Designing a nanobody against bacterial holo-[acyl-carrier-protein] synthase

The target was bacterial holo-[acyl-carrier-protein] synthase, the enzyme that attaches the phosphopantetheine arm to acyl carrier protein.

Target sequence: MIIAIGIDLIEISRIEEVFSRQGERFARRVFTDAEVEYCEARASRFASYAARFAAKEAAMKALGTGWADGIAWRDIEVVRDERGTPSLELRGRALARLAEVGASKAHLSLTHSNDLAMAQVILEA

Starting nanobody: QVQLQESGGGLVQAGGSLRLSCAVSGINLLPDFTYWYRQAPGKQRELVAIINIIGRTGYADSAKGRFTISRDNTKNTVYLQMDNLKPEDTAVYYCNAYLDRRRYWGQGTQVTVSS

Co-folded model of the target and the binder:
């Protein structure tokens, strides 16, 4: 049973601008060490960062809390499964909220093209 | 140490405008989130507006269409423009910053809207 859906679209250049102003401090607050390691290895590193930021935003929308619930960016992690497919791992307040809304799984799809990155999150019981 | 200082409060007639400021000092980083809260006497503190690290904004229903949160990245200062003020907007307004799982509060600024 689908419990909720979240989607987010973000300009890759907007993420690049934040990196130019805030540097590593933005990255450390928003992305896990594993996410940074993956993104820095990509030729399109800012597209990878933007897609992961969109995933976190889409997850927050699907969880129905938005920014007000104090969910940390790093508690929503984009990981890769054994096939290399991106998926979500939720921790802390994000994981607690998943249970509160009656979901047991969070599904993720990512894409980017030109200056846009997009993520969709589906919560399933 | 991270410190938040609100300013811009005061007395204004209904229908008027005020602009609140929240200066963040002690760091040169943008917070993950910056919030405006308000608390009227005898009431619970309530969220008014939010701005995130990339400048996206959100508003409580009571503030939508009348209040605007914004940020000057060069001054590390967040603003709340309040238009068409009503007596029910009378409260102490607090700035709050969420940075790396920690919350920092300002001391608050009084806004009083007379009818």
């Amino acid at each position: 049973m689908i419990i909720a859906i979240g989607i987010d679209l973000i300009e890759i250049s907007r993420i690049e601008e934040v990196f130019s102003r805030q540097g590593e401090r933005f990255a450390r607050r928003v992305f896990t060490d594993a996410e940074v390691e993956y993104c820095e290895a990509r030729a399109s590193r800012f597209a990878s960062y933007a897609a992961r930021f969109a995933a976190k935003e889409a997850a927050m929308k699907a969880l129905g809390t938005g920014w007000a619930d104090g969910i940390a960016w790093r508690d929503i992690e984009v990981v890769r499964d054994e096939r290399g497919t991106p998926s979500l791992e939720l921790r802390g307040r994000a994981l607690a909220r998943l249970a509160e809304v009656g979901a047991s799984k969070a599904h993720l799809s990512l894409t980017h093209s030109n200056d846009l990155a997009m993520a969709q999150v589906i919560l399933e019981a | 140490q991270v410190q938040l200082q609100e300013s811009g409060g005061g007395l204004v007639q209904a229908g008027g405008s005020l602009r609140l400021s929240c200066a963040v000092s002690g760091i040169n980083l943008l917070p993950d989130f910056t919030y405006w809260y308000r608390q009227a006497p005898g009431k619970q503190r309530e969220l008014v507006a939010i701005i995130n690290i990339i400048g996206r904004t959100g508003y409580a229903d009571s503030a939508k269409g009348r209040f605007t949160i914004s940020r000057d990245n060069t001054k590390n200062t967040v603003y709340l423009q309040m238009d068409n003020l009503k007596p029910e907007d009378t409260a102490v307004y607090y700035c709050n910053a969420y940075l790396d799982r920690r919350r920092y509060w300002g001391q608050g600024t009084q806004v009083t809207v007379s009818s």

The site combined hydrophobic helix residues (V18, F26, F53, W73), charged ones (R14, R29, E57, D75), a strand at D8 to I10, and a loop from W67 to A72. Numbering runs sequentially along each chain, without an antibody scheme.

Nothing was measured in a lab: the structures were modelled, and each effect was judged from the prediction. Every mutant was made from, and compared with, the best design so far, called the incumbent. Edits always refer to the nanobody.

1. I54V, in CDR2, was predicted to be neutral, and the incumbent stayed. Isoleucine had packed against target I10, V18 and F53 and made a backbone hydrogen bond to R14. Valine kept V18 and F53 and lay against R14 without that bond. This hydrophobic patch apparently accepted a side chain one carbon smaller.

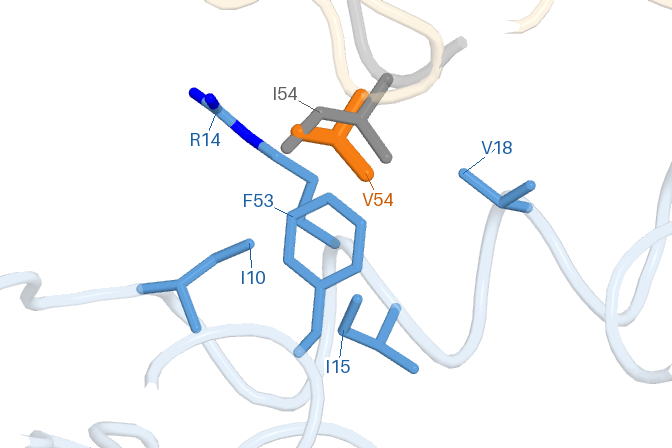
I54V near target I10, R14, V18 and F53, with the old side chain gray, the new one orange and target residues blue. These views use one predicted model apiece and draw its polar contacts as dashes; some don't hold up in repeat predictions, and the text doesn't count them.

2. R56Y, in CDR2, ranked lower and was dropped. Arginine had formed a salt bridge with target D8 and a hydrogen bond to the L9 backbone, despite lying near the like-charged R14. Tyrosine packed on target I10, R14 and W67 and bonded to the E11 backbone. Those contacts probably did not repay the lost charge pair.

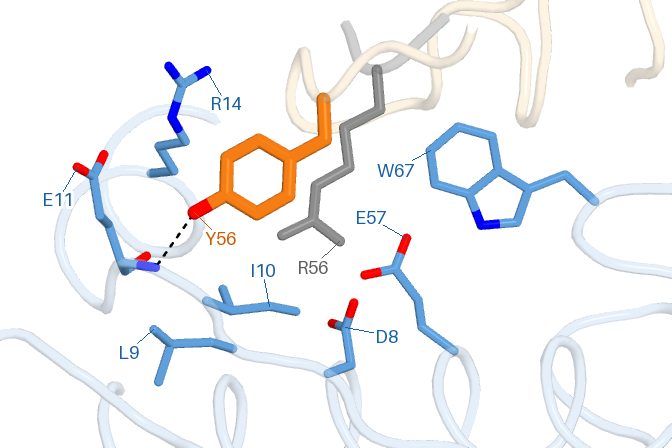
R56Y with target D8, L9, I10, E11, R14 and W67.

3. G58E, in CDR2, gave a predicted gain and became the incumbent. Glycine had only grazed target W67, whereas glutamate packed against it. No salt bridge appeared, so the benefit may have come from having a side chain to cover the indole ring.

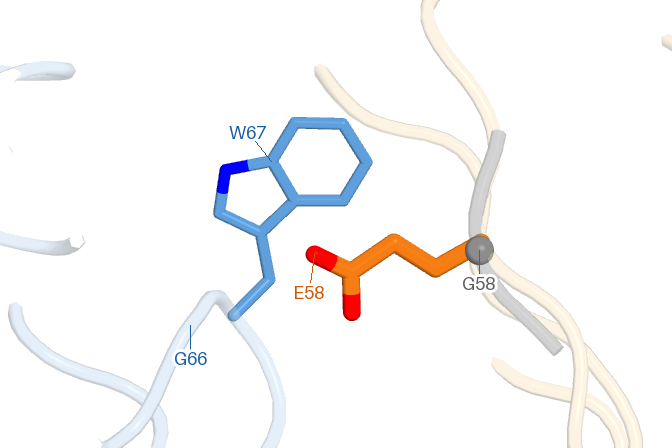
G58E beside target G66 and W67.

4. T34N, in CDR1, ranked higher and was carried forward. Neither side chain made lasting contact with the target. Elsewhere, binder L30 gained packing on target R25 and F26, while binder L29 and N73 lost theirs on R25 and R21, respectively. The edit may have acted indirectly, by reseating the loop.

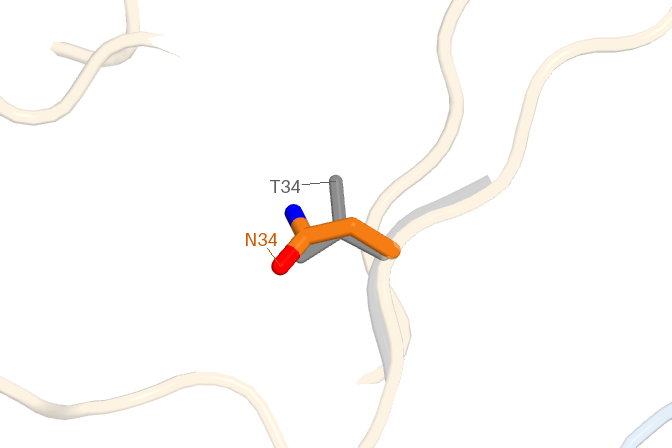
T34N, with no target residue close enough to be drawn.

5. I50T, in CDR2, brought a large predicted loss and was discarded. Isoleucine had covered target W67 and A68, but the smaller, polar threonine reached only W67. Binder N52 also lost its packing on W67, and binder L30 its new contacts. This target loop seemed to need a substantial nonpolar neighbor.

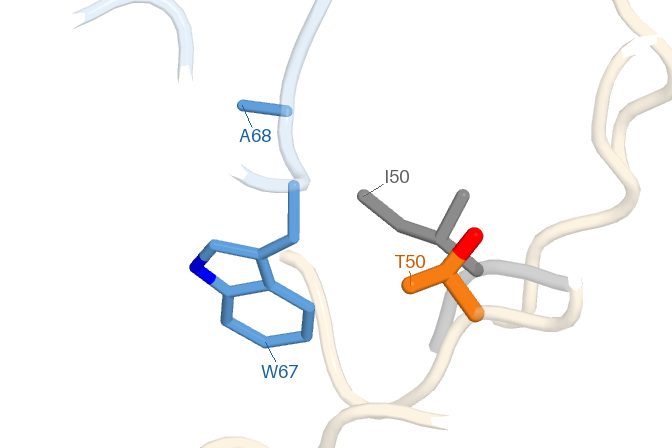
I50T against target W67 and A68.

6. Y35M, at the edge of CDR1, was predicted to be strongly deleterious, leaving the incumbent in place. Tyrosine had hydrogen-bonded to the backbone of target W67. Methionine, lacking the hydroxyl, merely brushed A68, and binder F33 and L30 also lost packing. The tyrosine probably helped hold the two surfaces in register.

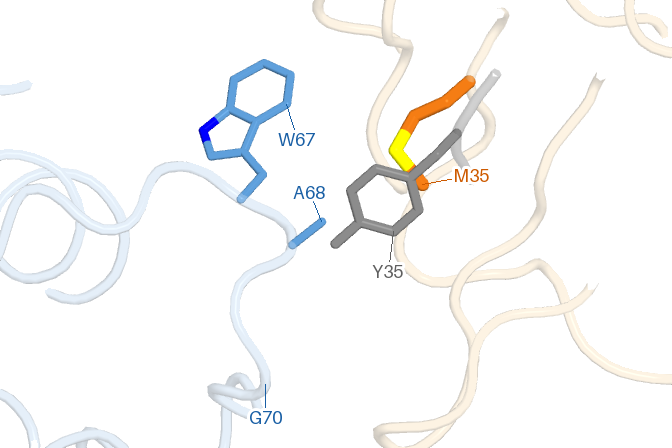
Y35M near target W67, A68 and G70.

7. F33L + Y98V, in CDR1 and CDR3, ranked far lower and was not kept. Binder F33 had spanned target M60, W67 and W73, while leucine reached only W67. Binder Y98 had packed on target G70 and bonded to its backbone, and valine kept neither contact. Two broad rings went at once, so the cost could not be divided between them.

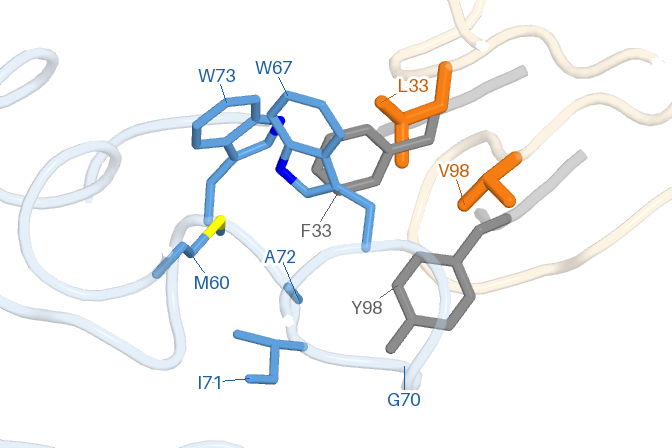
F33L + Y98V with target M60, W67, G70 and W73.

8. I54L + L99R, in CDR2 and CDR3, was expected to hurt and was set aside. Leucine at 54 kept the isoleucine's contacts and added target I10 and I15. At 99, leucine had scarcely met target R29, but arginine pressed a positive charge against it. Repulsion was a plausible cause, although neither edit was tested alone.

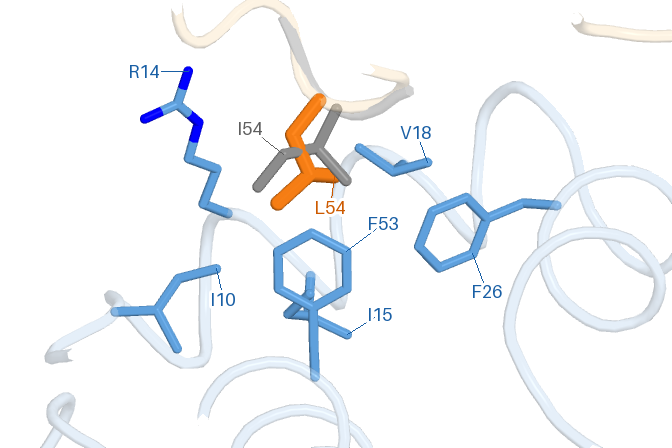
I54L among target I10, R14, I15, V18, F26 and F53.

9. L29S, in CDR1, was predicted to be advantageous and became the incumbent. Leucine had made only glancing contact with target R25, whereas serine hydrogen-bonded to target R29. That arginine also gained packing from binder D32 and a salt bridge with binder D100. Exchanging an underused hydrophobic group for a hydroxyl seemed to organize a polar network around it.

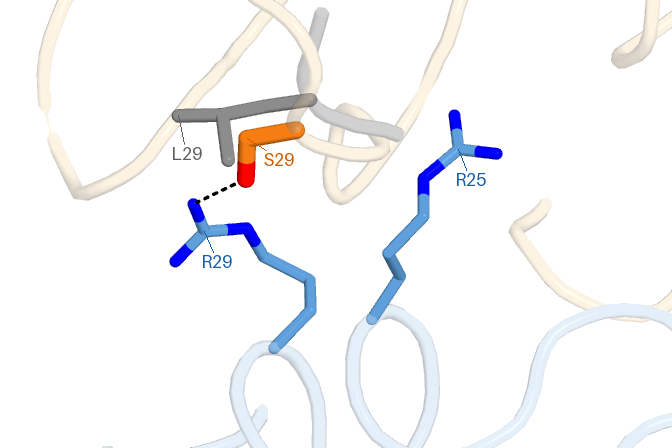
L29S beside target R25 and R29.

10. P31I + Y98F, in CDR1 and CDR3, ranked higher, and both edits were carried forward. Proline had grazed target R29, and isoleucine made no persistent contact. Phenylalanine kept the tyrosine's packing on target G70, I71 and A72 but gave up the hydrogen bond to G70. The hydroxyl thus looked dispensable, but the contacts did not explain the gain or assign it to either edit.

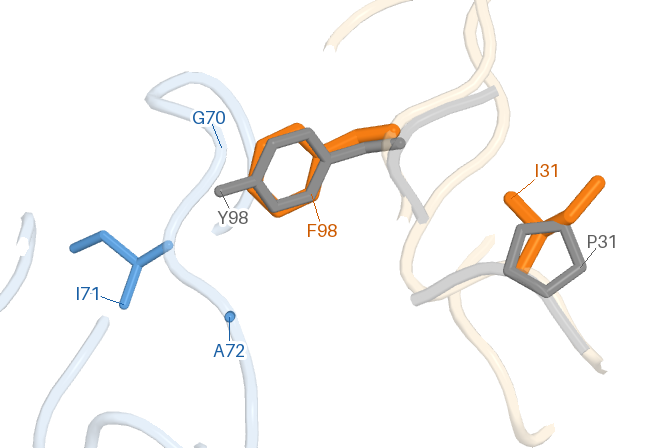
P31I + Y98F with target G70, I71 and A72.

11. F33I + F98L was predicted to be highly damaging and was dropped. Isoleucine at 33 kept target W67 but lost M60 and W73, and leucine at 98 kept G70 but lost I71 and A72. As in mutant 7, branched aliphatic groups covered less than the rings had, suggesting that hydrophobicity alone was insufficient at one or both positions.

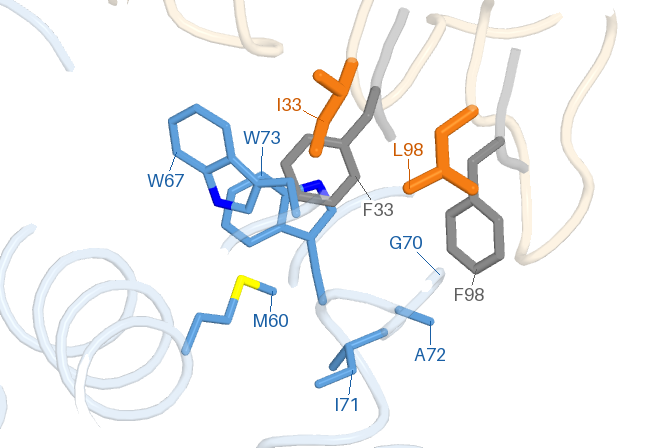
F33I + F98L with target M60, W67, G70, I71, A72 and W73.

12. F98I + R101E, both in CDR3, gave a large predicted loss, so the incumbent stood. Isoleucine retained only target G70 of the ring's three partners. Glutamate replaced the salt bridge to target D75 with a close pair of negative charges, and binder S29 and D32 lost hydrogen bonds. Either edit could have been responsible.

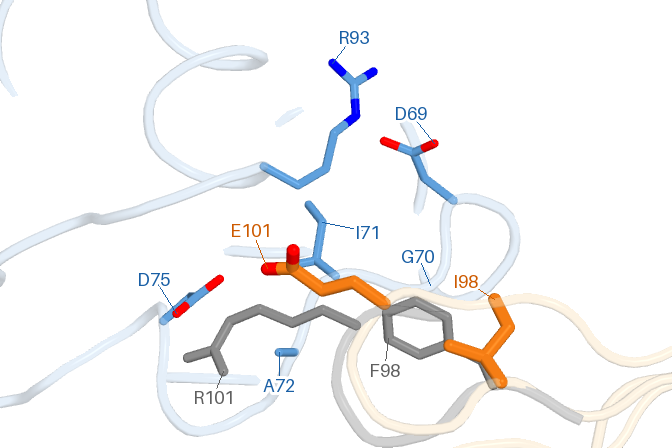
F98I + R101E near target G70, I71, A72 and D75.

13. I54P ranked far below the incumbent and was discarded. Proline kept the backbone bond to target R14 and the packing on F53, but lost V18 and F26. Its neighbor, binder I53, also came away from target V30, F53 and W73. Since valine had been tolerated earlier, proline's constrained backbone was a likelier cause than size alone.

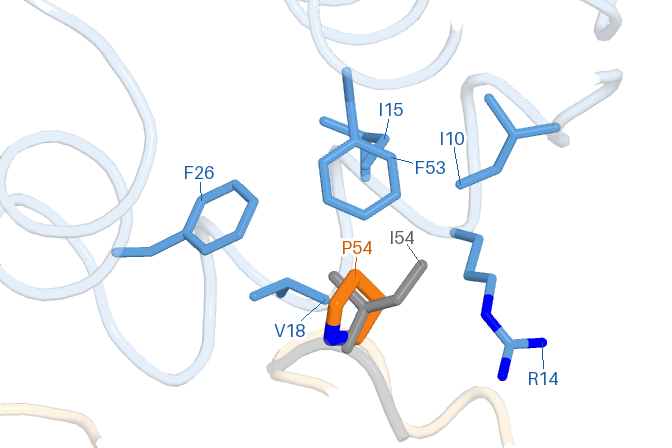
I54P with target R14, V18, F26 and F53.

14. R101Y was predicted to be tolerated, with no clear gain, and was not adopted. Tyrosine exchanged the salt bridge with target D75 for a hydrogen bond and packed on A72 and D75, while binder D32 lost its backbone bonds with target W73. A positive charge at 101 therefore appeared optional when another donor took its place.

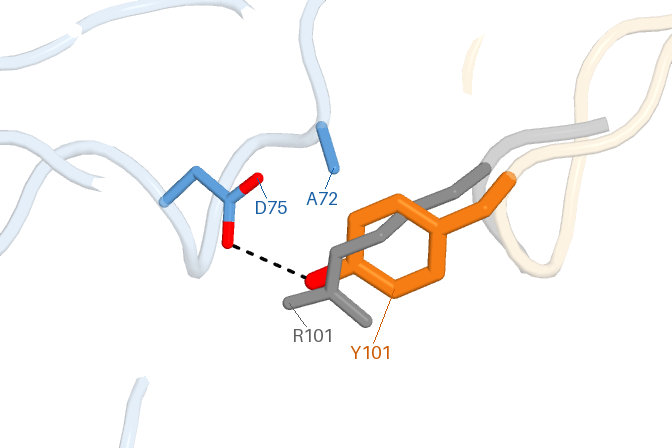
R101Y beside target A72 and D75.

15. F98E was expected to hurt badly and was not kept. Glutamate hydrogen-bonded to the backbone of target G70 but lost all the ring's packing on G70, I71 and A72. Binder S29 and D32 lost contacts too. This single edit suggested that covering the loop mattered more than bonding to it.

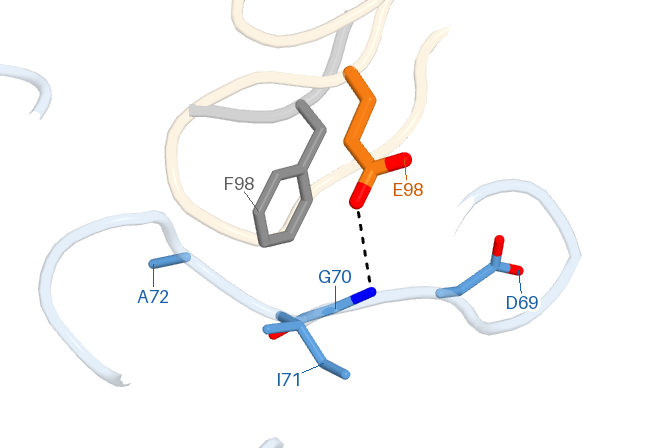
F98E near target D69, G70, I71 and A72.

16. Y35R + G55E, in CDR1 and CDR2, ranked lower and was dropped. Arginine preserved the hydrogen bond to the target W67 backbone but lost the tyrosine's packing on A68, as did binder I50. Glutamate at 55, like glycine, only skimmed target R14. Lost packing may have been the cause, though the two edits were not separated.

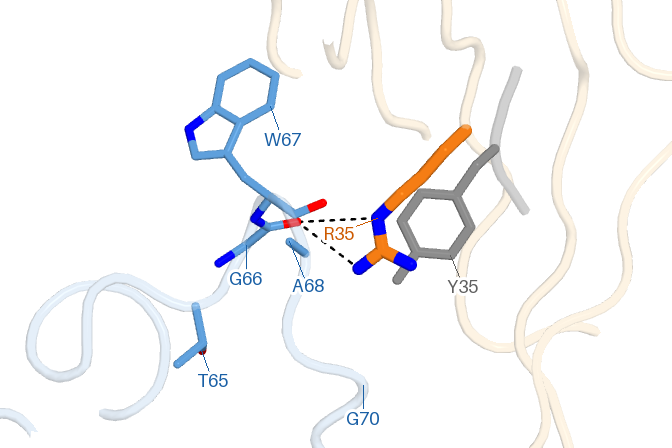
Y35R near target G66, W67, A68 and G70.

The best design overall was mutant 10, carrying L29S + P31I + T34N + G58E + Y98F. It ranked far above the start, and its interface was predicted with confidence.

Final nanobody: QVQLQESGGGLVQAGGSLRLSCAVSGINSLIDFNYWYRQAPGKQRELVAIINIIGRTEYADSAKGRFTISRDNTKNTVYLQMDNLKPEDTAVYYCNAFLDRRRYWGQGTQVTVSS

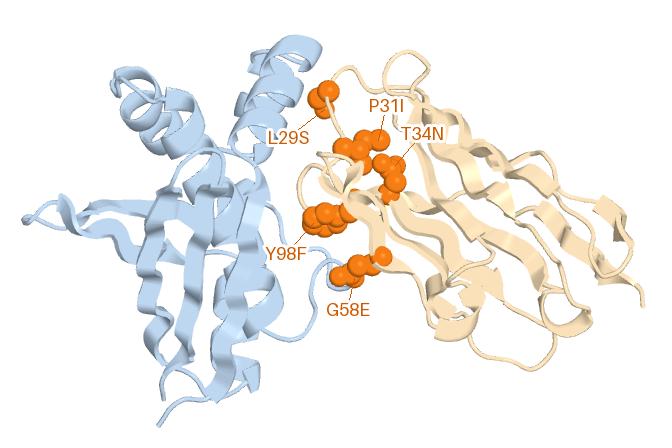
The final complex, with the target pale blue, the binder pale orange and side chains that differ from the start as orange spheres.

For this target, the predictions favored close cover of the W67 to A72 loop. On the binder, that meant tyrosine at 35, isoleucine at 50, glutamate over glycine at 58, and aromatic rings at 98 and probably 33, although 33 was never edited alone. Binder I53 and an isoleucine or valine at 54 filled the hydrophobic patch around target F53.

Charged target residues were best met by complementary groups: binder R56 for D8, binder S29, D32 and D100 for R29, and arginine or tyrosine at 101 for D75. Asparagine at 34 was favored without touching the target. The predictions argued against proline at 54, threonine at 50, glutamate at 98, and replacing Y35 or R56. Less certainly, because the evidence came from paired edits, they also disfavored placing like charges beside target R29 or D75.